Researcher: The target is a stress-response A/B barrel domain-containing protein from Actinomycetes, possibly just one domain of it: MIHHLLFFWFRKDASQADVEEVLAGMRSFATIPAVKSLSISENRDFPETSAPFTHAAVLTFDDVVGRNTYLADDLHQAVRRKAMSVLGELRTISVDTGRAAESVARDESRAPDGFSS

The starting design is an antibody Fv: VH: DVQLQESGPSLVKPSQTLSLTCSVTGDSISSKQWSWIRKFPGNRLEYMGYVYSSGSTYYNPSLKSRISITRDTSKNQYYLDLNSVTTEDTATYYCANHREGYWGQGTLVTVSA VL: DIVLTQSPATLSVTPGNSVSLSCRASQSENSVFHWYQQKSHESPRLLIKYEYTRNSGIPSRFRGRGRGTRFRLSINSVETEDFGMYFCQQLLGKLYTFGGGTKLEIK

In silico complex, binder last:
């Protein structure tokens, strides 16, 4: 199972209407067939350990094919375009919860960050 | 501009299969999500199902045993088959890309002996 | 089971006045709401998508409001072209449900 984690914060000049639109757009990702589950939550950690991130989202997929189908979905791309004008920063991590972390050398040929959101 | 047009019979007998075609121009049906929706007498709307860009389908649970949505990407058409119809299936049938707000004109199908 | 209740069933209004149409859901987690208009002899028209966003070409007199299980469509200064049926729709995961509709008619 793939967990796709998003960490983000809204720019100070973002309007409340734009914030609401982006959050509703993210909730709509649950309508994308490959998305198995979705949660969007405010960050409850201490500011000194997790600033500037105010929000996190977790999407689950059966496998990487499902996650990639989500990334290519028109709804995801439309919401992402609006989010890029409103978010100060967005970071993503994808993990396979069926596999334990291993000590491995990093592969410098891996794809650049920026394919996900 | 994206345009959708329903075609098929206007009259179907009970127990038969209702078969409709949606012809799409201005966009490719091999992408995005393409739906069937119906409106009953008395103005109630029901979402019937869709075909997704992968070719996977999703159906309203109330119709699951009777509905099939298929597509022919070479003709840029997708189809509705509703099996074992009754008079309660009398409705105006719409094809749509509801995410983008494009709808066909609708076609009235009457189920009557 | 999702239940989506619209009220009132019929709303009579004089043009120039403002109205609010209600939509209530039995559950809302990870859901979004749309609003549609359908005039006589026309296909449904998407007015408000994802709760708050007016669709392209929709006049600013239409506004979505609400949170959770309770949503409203406001129409400021109703115009004669606004009469017809209004439907809310809940998208809860892959389950899409329409409300029973509100008929907006001239008083």
């Amino acid at each position: 199972m793939i967990h796709h984690l998003l960490f983000f914060w809204f720019r100070k000049d973002a309007s409340q209407a734009d914030v609401e639109e982006v959050l509703a757009g993210m909730r709509s990702f649950a309508t994308i067939p490959a998305v198995k589950s979705l949660s969007i939550s405010e960050n409850r950690d201490f500011p000194e350990t997790s600033a500037p991130f105010t929000h996190a989202a977790v999407l689950t997929f059966d496998d990487v094919v499902g996650r990639n189908t989500y990334l290519a979905d028109d709804l995801h791309q439309a919401v992402r375009r609006k989010a890029m004008s409103v978010l100060g920063e967005l970071r993503t991590i994808s993990v396979d919860t069926g596999r334990a972390a291993e000590s491995v050398a990093r592969d410098e040929s891996r794809a650049p960050d920026g394919f996900s959101s | 501009d994206v345009q959708l047009q329903e075609s098929g019979p206007s009259l179907v007998k009970p127990s038969q299969t209702l078969s409709l075609t949606c012809s799409v121009t201005g966009d490719s049906i091999s992408s995005k999500q393409w739906s069937w929706i119906r409106k009953f007498p008395g103005n109630r709307l029901e979402y019937m199902g869709y075909v997704y860009s992968s070719g996977s389908t999703y159906y309203n649970p109330s119709l699951k045993s009777r509905i099939s949505i298929t597509r022919d990407t070479s003709k840029n058409q997708y189809y509705l088959d509703l099996n074992s119809v009754t008079t309660e299936d009398t409705a105006t049938y719409y094809c749509a890309n509801h995410r983008e707000g494009y709808w066909g004109q609708g076609t009235l199908v009457t189920v009557s002996a | 089971d999702i239940v989506l209740t619209q009220s009132p069933a019929t709303l009579s209004v004089t043009p120039g006045n403002s109205v609010s149409l209600s939509c209530r859901a039995s559950q809302s987690e990870n859901s979004v709401f749309h609003w549609y208009q359908q005039k006589s002899h026309e296909s449904p028209r998407l007015l408000i998508k994802y709760e708050y966003t007016r669709n392209s070409g929709i006049p600013s007199r239409f506004r979505g409001r609400g949170r959770g299980t309770r949503f409203r469509l406001s129409i400021n200064s109703v115009e004669t072209e606004d009469f017809g049926m209004y439907f809310c729709q809940q998208l809860l995961g892959k389950l899409y449900t329409f409300g029973g509709g509100t008929k907006l008619e001239i008083k």

How does it sit?

Modeller: All structures and effects here are computed predictions, with no binding measurements behind them. Binder residues carry VH or VL, numbered sequentially along each chain; all others belong to the target.

VL lies along the helical stretch from Glu20 to Thr31, with salt bridges from VL Glu51 to Arg27 and VL Arg67 to Glu20. VL Lys94 reaches the backbone where that helix gives way to a loop. VH covers Pro33 in this loop and a patch comprising Thr69, Asp73, Asp74 and Leu75, where VH Arg99 pairs with Asp73.

Researcher: Should VL Tyr96→Phe be considered a gain-of-binding variant?

Modeller: Yes, it is predicted to gain binding, and becomes the parent sequence. Either ring rests against Thr31 from CDR-L3, and VL Tyr52 picks up Ala24 elsewhere. The hydroxyl has no hydrogen bond to the target, so removing it may spare the cost of burying a polar group.

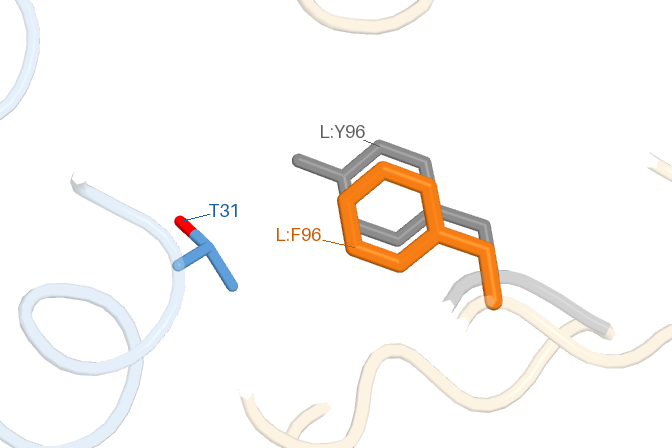
VL Tyr96→Phe beside Thr31, with the old side chain gray, the new one orange and the target blue. Here and below, any dashes link polar atoms that lie close in one sampled model; the description keeps to bonds found in a majority of the models.

Researcher: How does VH Ser53→Phe + VH Ser54→Asp + VH Tyr58→Val change binding?

Modeller: It boosts predicted binding, and all three CDR-H2 mutations enter the parent sequence. Neither serine has a lasting contact, whereas VH Phe53 lies against Thr69 and Asp73, and VH Asp54 grazes Thr69. VH Val58 keeps the tyrosine's contact with Pro33. The added ring is a plausible contributor, but the mutations arrive together, so none can take the credit.

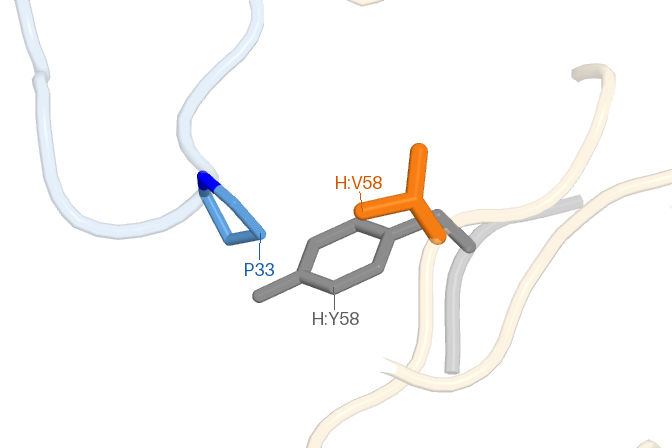
VH Tyr58→Val beside Pro33.

Researcher: What verdict would you give VL Gly93→Trp?

Modeller: Unfavourable; predicted binding falls sharply. The glycine only brushes Ala30 and Thr31, while tryptophan spreads over Ala30, Lys36, Ser37 and Leu38. However, neighbouring VL Lys94 loses its hydrogen bonds to the backbone of Ala30 and Ile32. The bulk probably displaces the lysine, at a cost the new packing cannot repay.

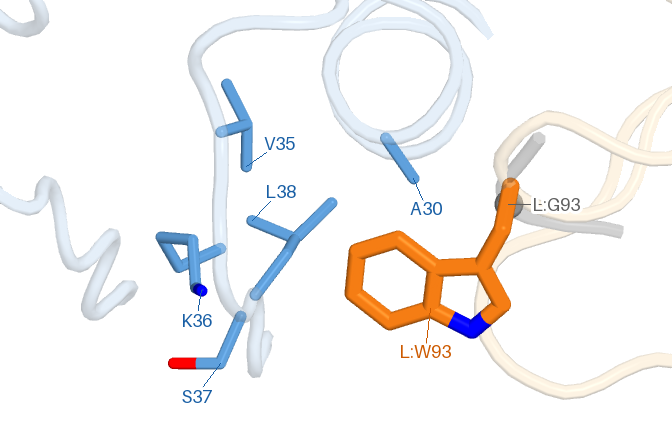
VL Gly93→Trp with Ala30, Val35, Lys36, Ser37 and Leu38.

Researcher: Which way does VL Tyr50→Lys shift affinity?

Modeller: Downward; affinity is expected to drop steeply. This CDR-L2 tyrosine spans Ser28 and Leu75, linking two helical parts of the site. With lysine, no reliable binding arrangement emerges. A flexible, charged chain is presumably a poor substitute for a broad ring against leucine.

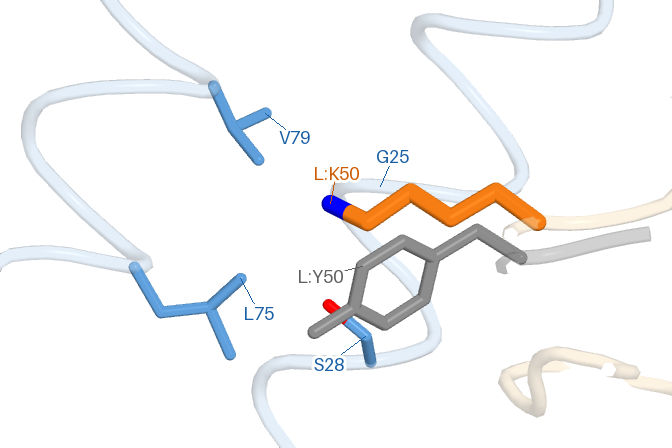
VL Tyr50→Lys overlaid on the parent's pose, near Gly25, Ser28, Leu75 and Val79.

Researcher: Does VL Gly93→Gln + VL Lys94→Ser + VL Phe96→Met weaken binding?

Modeller: Yes, severely in the prediction, and the antibody's placement becomes uncertain. Serine is too short to reproduce the lysine's hydrogen bonds to Ala30, Ile32 and Val35. Glutamine adds bulk beside Ala30, and methionine replaces the ring on Thr31. Any of these could be responsible.

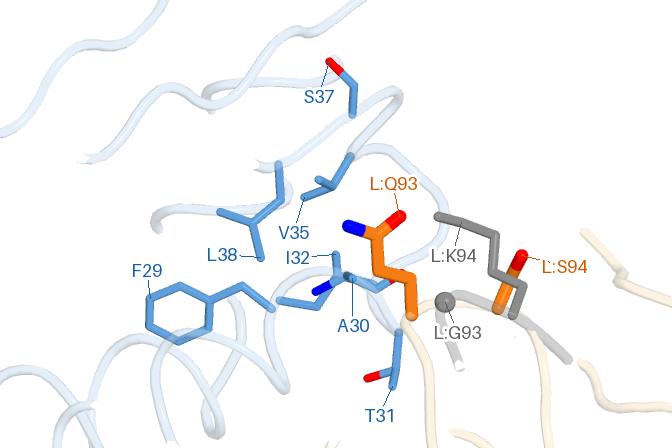
VL Lys94→Ser + VL Gly93→Gln overlaid on the parent's pose, near Ala30, Thr31, Ile32 and Val35.

Researcher: Does VH Tyr52→Glu weaken or strengthen binding?

Modeller: It greatly weakens predicted binding, leaving no dependable model of the complex. The tyrosine lies against Pro33 and Asp73 and hydrogen-bonds to the latter. Glutamate gives up the ring and would bring negative charge toward that aspartate, which likely repels it.

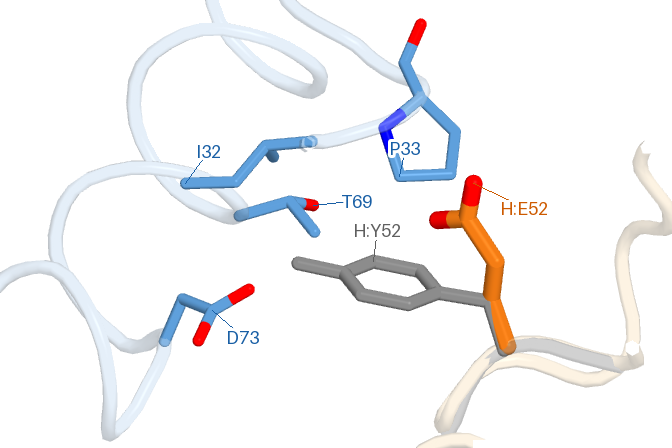
VH Tyr52→Glu overlaid on the parent's pose, near Ile32, Pro33, Thr69 and Asp73.

Researcher: Is VH Tyr50→Ile a gain-of-binding variant?

Modeller: No, it is predicted to lose binding. In the parent sequence, this CDR-H2 tyrosine touches Pro33 and hydrogen-bonds to the Thr31 backbone. Isoleucine does neither, and VH Tyr52 switches its hydrogen bond from Asp73 to Thr31. VH Glu100 also sits near the like-charged Asp74, although VH Arg99 gains a salt bridge there.

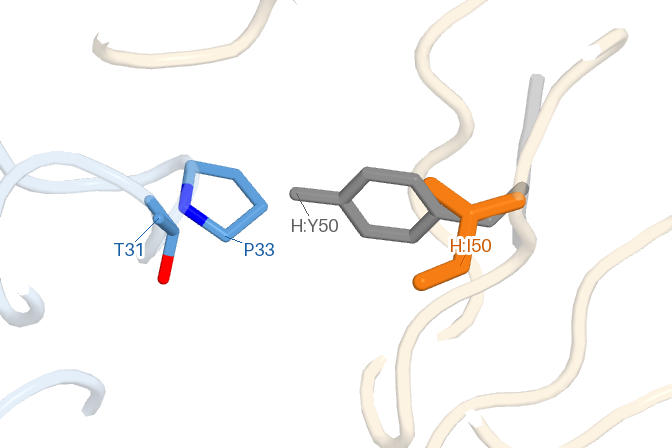
VH Tyr50→Ile near Thr31 and Pro33.

Researcher: Briefly, what does VL Val32→Tyr do to binding?

Modeller: It badly erodes predicted binding. This CDR-L1 valine nestles against Ala24, Arg27 and Ser28 on the helix face. Tyrosine yields no trustworthy pose, suggesting there is too little room for its ring.

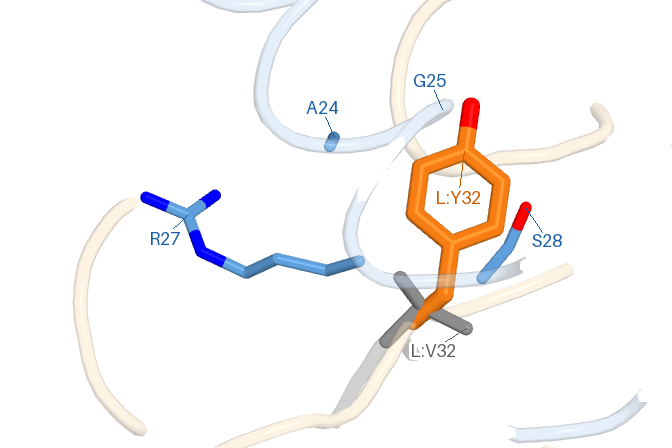
VL Val32→Tyr with Ala24, Gly25, Arg27 and Ser28.

Researcher: Your verdict on VH Phe53→Ser + VL Ser31→Ala + VL Phe96→Tyr?

Modeller: Unfavourable; computed binding goes down. VH Ser53 gives up the packing on Thr69 and Asp73. VL Ala31 still bonds to Arg27 through its backbone, and VL Tyr96 still meets Thr31. Elsewhere, VH Val58 leaves Pro33 and VL Asn30 loses its bond to Leu38. Two mutations undo changes from improved variants, which fits the decline without apportioning it.

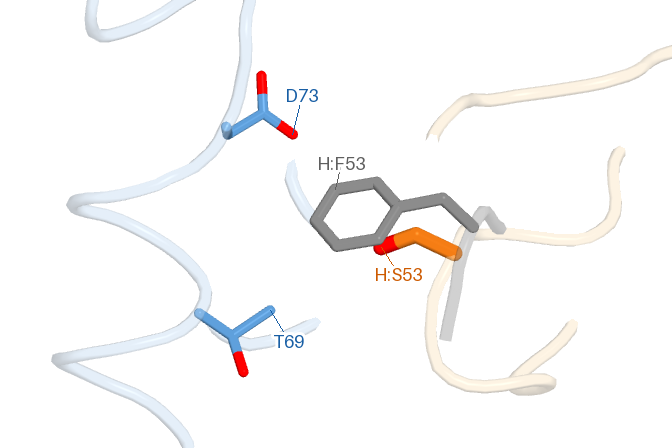
VH Phe53→Ser near Thr69 and Asp73.

Researcher: In which direction does VL Tyr52→His move affinity?

Modeller: Neither; predicted affinity is about unchanged, so the parent sequence stays. The CDR-L2 tyrosine rests on Glu20, which histidine only skims. That contact seems to contribute little.

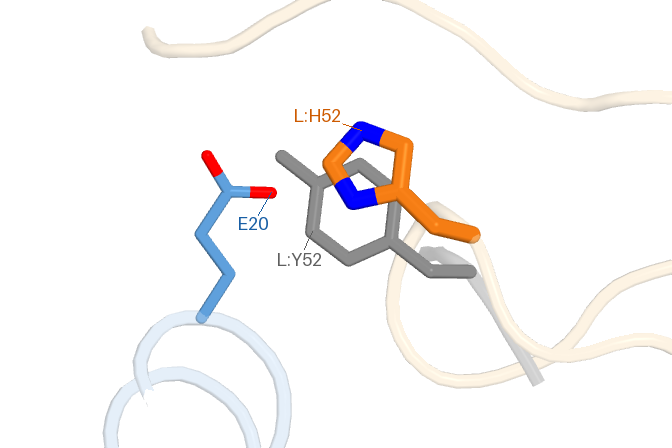
VL Tyr52→His beside Glu20.

Researcher: Does VL Glu51→Asp weaken binding?

Modeller: No, it is predicted to strengthen it, and this becomes the parent sequence. Aspartate keeps the salt bridge from CDR-L2 to Arg27 and adds packing against Ala24. The shorter side chain may hold the same charge more snugly against the helix.

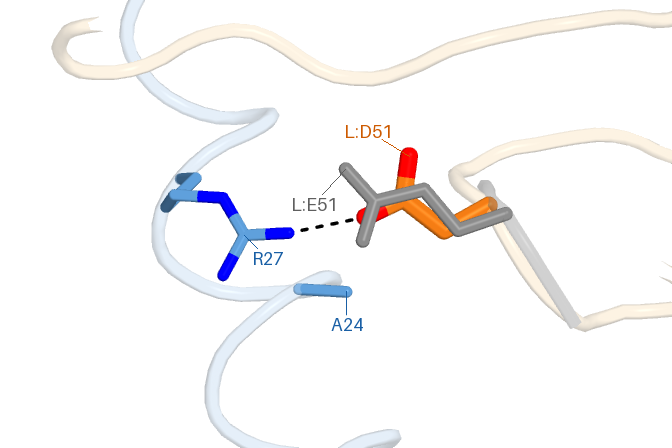
VL Glu51→Asp with Ala24 and Arg27.

Researcher: Does VH Asp54→Asn weaken or strengthen it?

Modeller: Neither; predicted binding is steady, and aspartate is retained. Both residues just graze Thr69, so the charge here appears unimportant.

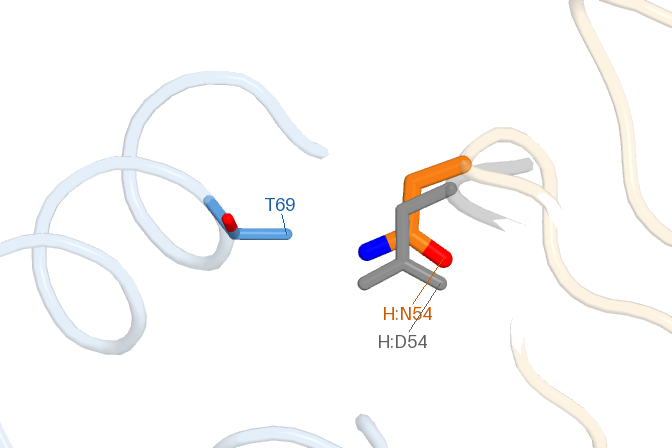
VH Asp54→Asn beside Thr69.

Researcher: Would VH Tyr50→Val count as a gain of binding?

Modeller: No, it is predicted to be neutral and is not kept. Like isoleucine, valine loses Thr31 and Pro33, and VH Tyr52 turns from Asp73 to Thr31. This time VH Phe53 gains Ala72 and VH Asp54 settles against Thr69, which may compensate. The parent sequence has also changed, and the contacts do not fully explain why valine fares better.

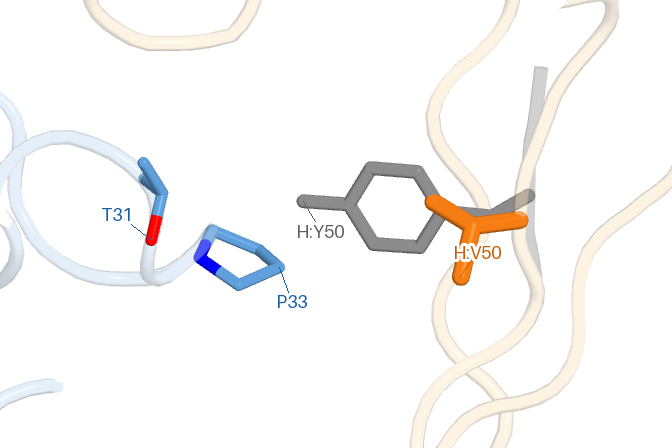
VH Tyr50→Val near Thr31 and Pro33.

Researcher: How does VL Phe96→Gln affect binding?

Modeller: It erodes predicted binding drastically, with no credible docking. The ring against Thr31 gives way to a flexible polar amide. Since both tyrosine and phenylalanine support a complex, this spot seems to need an aromatic surface.

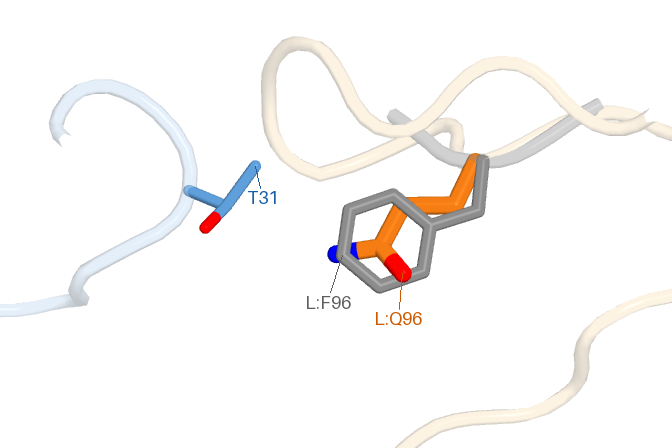
VL Phe96→Gln overlaid on the parent's pose, near Thr31.

Researcher: How would you judge VL Tyr52→Ala?

Modeller: Neutral; modelled binding is flat, and the parent sequence stands. Alanine gives up the tyrosine's contacts with Glu20 and Ala24 at no evident cost, suggesting the ring is dispensable.

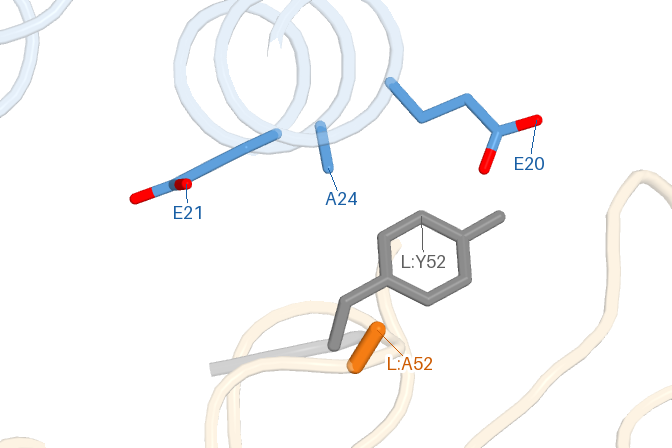
VL Tyr52→Ala near Glu20, Glu21 and Ala24.

Researcher: Which way does VL Asn30→Asp push affinity?

Modeller: Neither way; affinity is expected to stay similar, so asparagine remains. From CDR-L1 it touches Leu38 and hydrogen-bonds to that strand's backbone. Aspartate only brushes Arg27, Ala30 and Leu38, and the salt bridge between VL Arg67 and Glu20 also goes. These interactions apparently matter little, or something unseen offsets their loss.

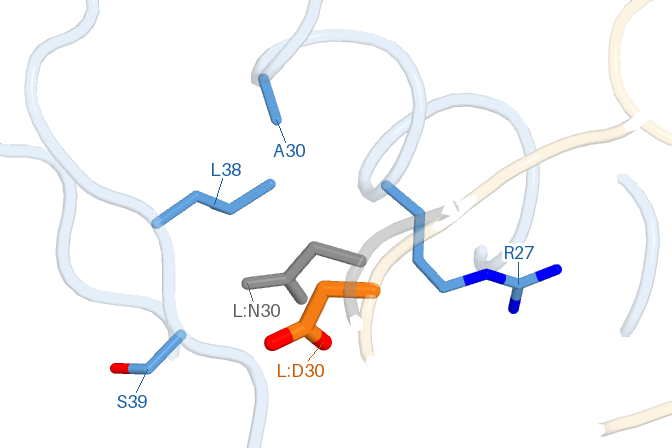
VL Asn30→Asp with Arg27, Ala30, Leu38 and Ser39.

Researcher: Does VL Tyr52→His weaken binding with VL Asp51 now next door?

Modeller: No, predicted binding again looks unaffected, and tyrosine stays. Histidine loses Ala24 and only skims Glu20. VL Val32 slips off Arg27 while VH Tyr52 gains Ile32, with no clear net effect.

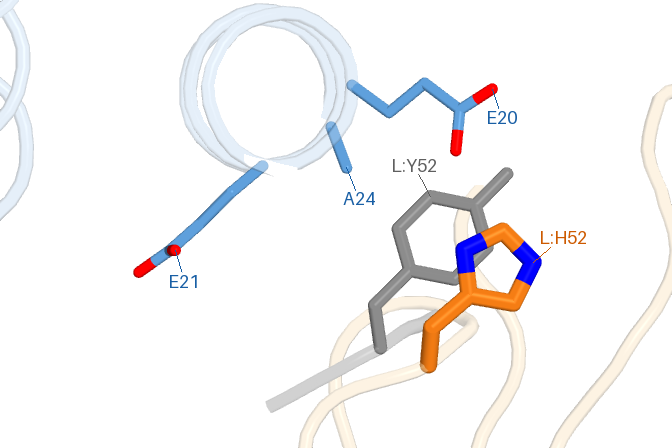
VL Tyr52→His near Glu20, Glu21 and Ala24.

Researcher: Does VL Lys94→Phe weaken or strengthen binding?

Modeller: It weakens predicted binding heavily, and no convincing pose remains. The lysine lies along Thr31 and Pro33 and hydrogen-bonds to the backbone of Ala30, Ile32 and Val35. Its positive tip probably suits the carbonyl oxygens exposed at the helix end, to which a phenyl ring cannot donate hydrogen bonds.

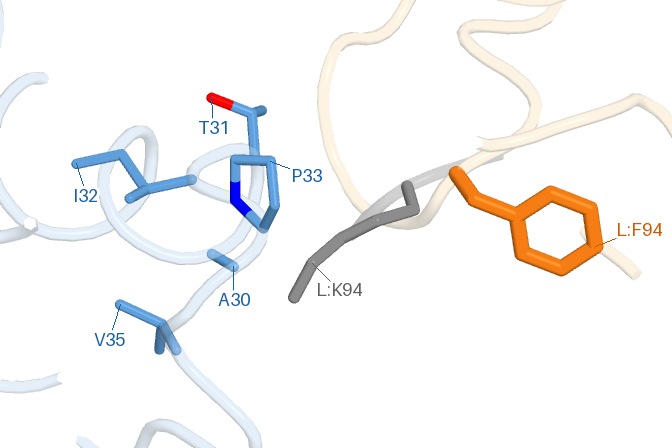
VL Lys94→Phe overlaid on the parent's pose, near Ala30, Thr31, Ile32, Pro33 and Val35.

Researcher: Which design comes out best overall?

Modeller: The one carrying VH Ser53→Phe + VH Ser54→Asp + VH Tyr58→Val + VL Glu51→Asp + VL Tyr96→Phe. It is predicted to bind far better than the start, with a confidently modelled interface.

Its sequence is: VH: DVQLQESGPSLVKPSQTLSLTCSVTGDSISSKQWSWIRKFPGNRLEYMGYVYFDGSTVYNPSLKSRISITRDTSKNQYYLDLNSVTTEDTATYYCANHREGYWGQGTLVTVSA VL: DIVLTQSPATLSVTPGNSVSLSCRASQSENSVFHWYQQKSHESPRLLIKYDYTRNSGIPSRFRGRGRGTRFRLSINSVETEDFGMYFCQQLLGKLFTFGGGTKLEIK

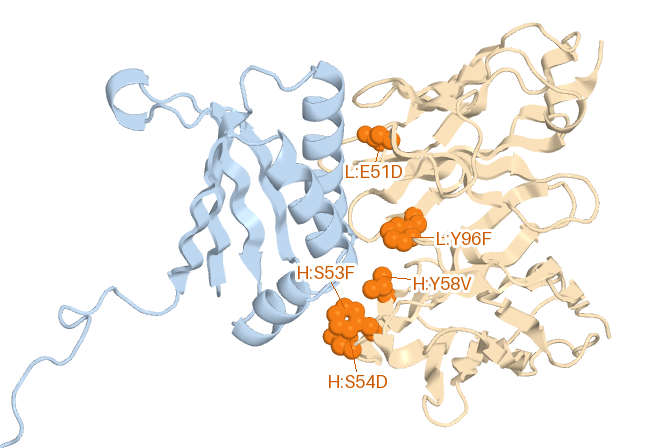
The whole final complex, with the target pale blue, the binder pale orange and side chains that differ from the start as orange spheres.

Researcher: What does this target want from a binder?

Modeller: The predictions favour lysine at VL 94 for the backbone around Ala30 to Val35, with glycine beside it at VL 93. They favour aromatic rings at key spots: VL Phe96 on Thr31, VL Tyr50 across Ser28 and Leu75, and VH Tyr52 between Pro33 and Asp73. VH Phe53 probably helps too, though it is never changed alone. Against the helix, compact residues do best: valine at VL 32, and aspartate at VL 51 to pair with Arg27.

VL 30, VL 52 and VH 54 tolerate the substitutions tried, while VH 50 accepts valine but fares worse with isoleucine. The predictions argue against bulk at VL 32 or VL 93, polar or charged replacements for the key rings, an acid facing Asp73, and trading the lysine's backbone hydrogen bonds for hydrophobic surface.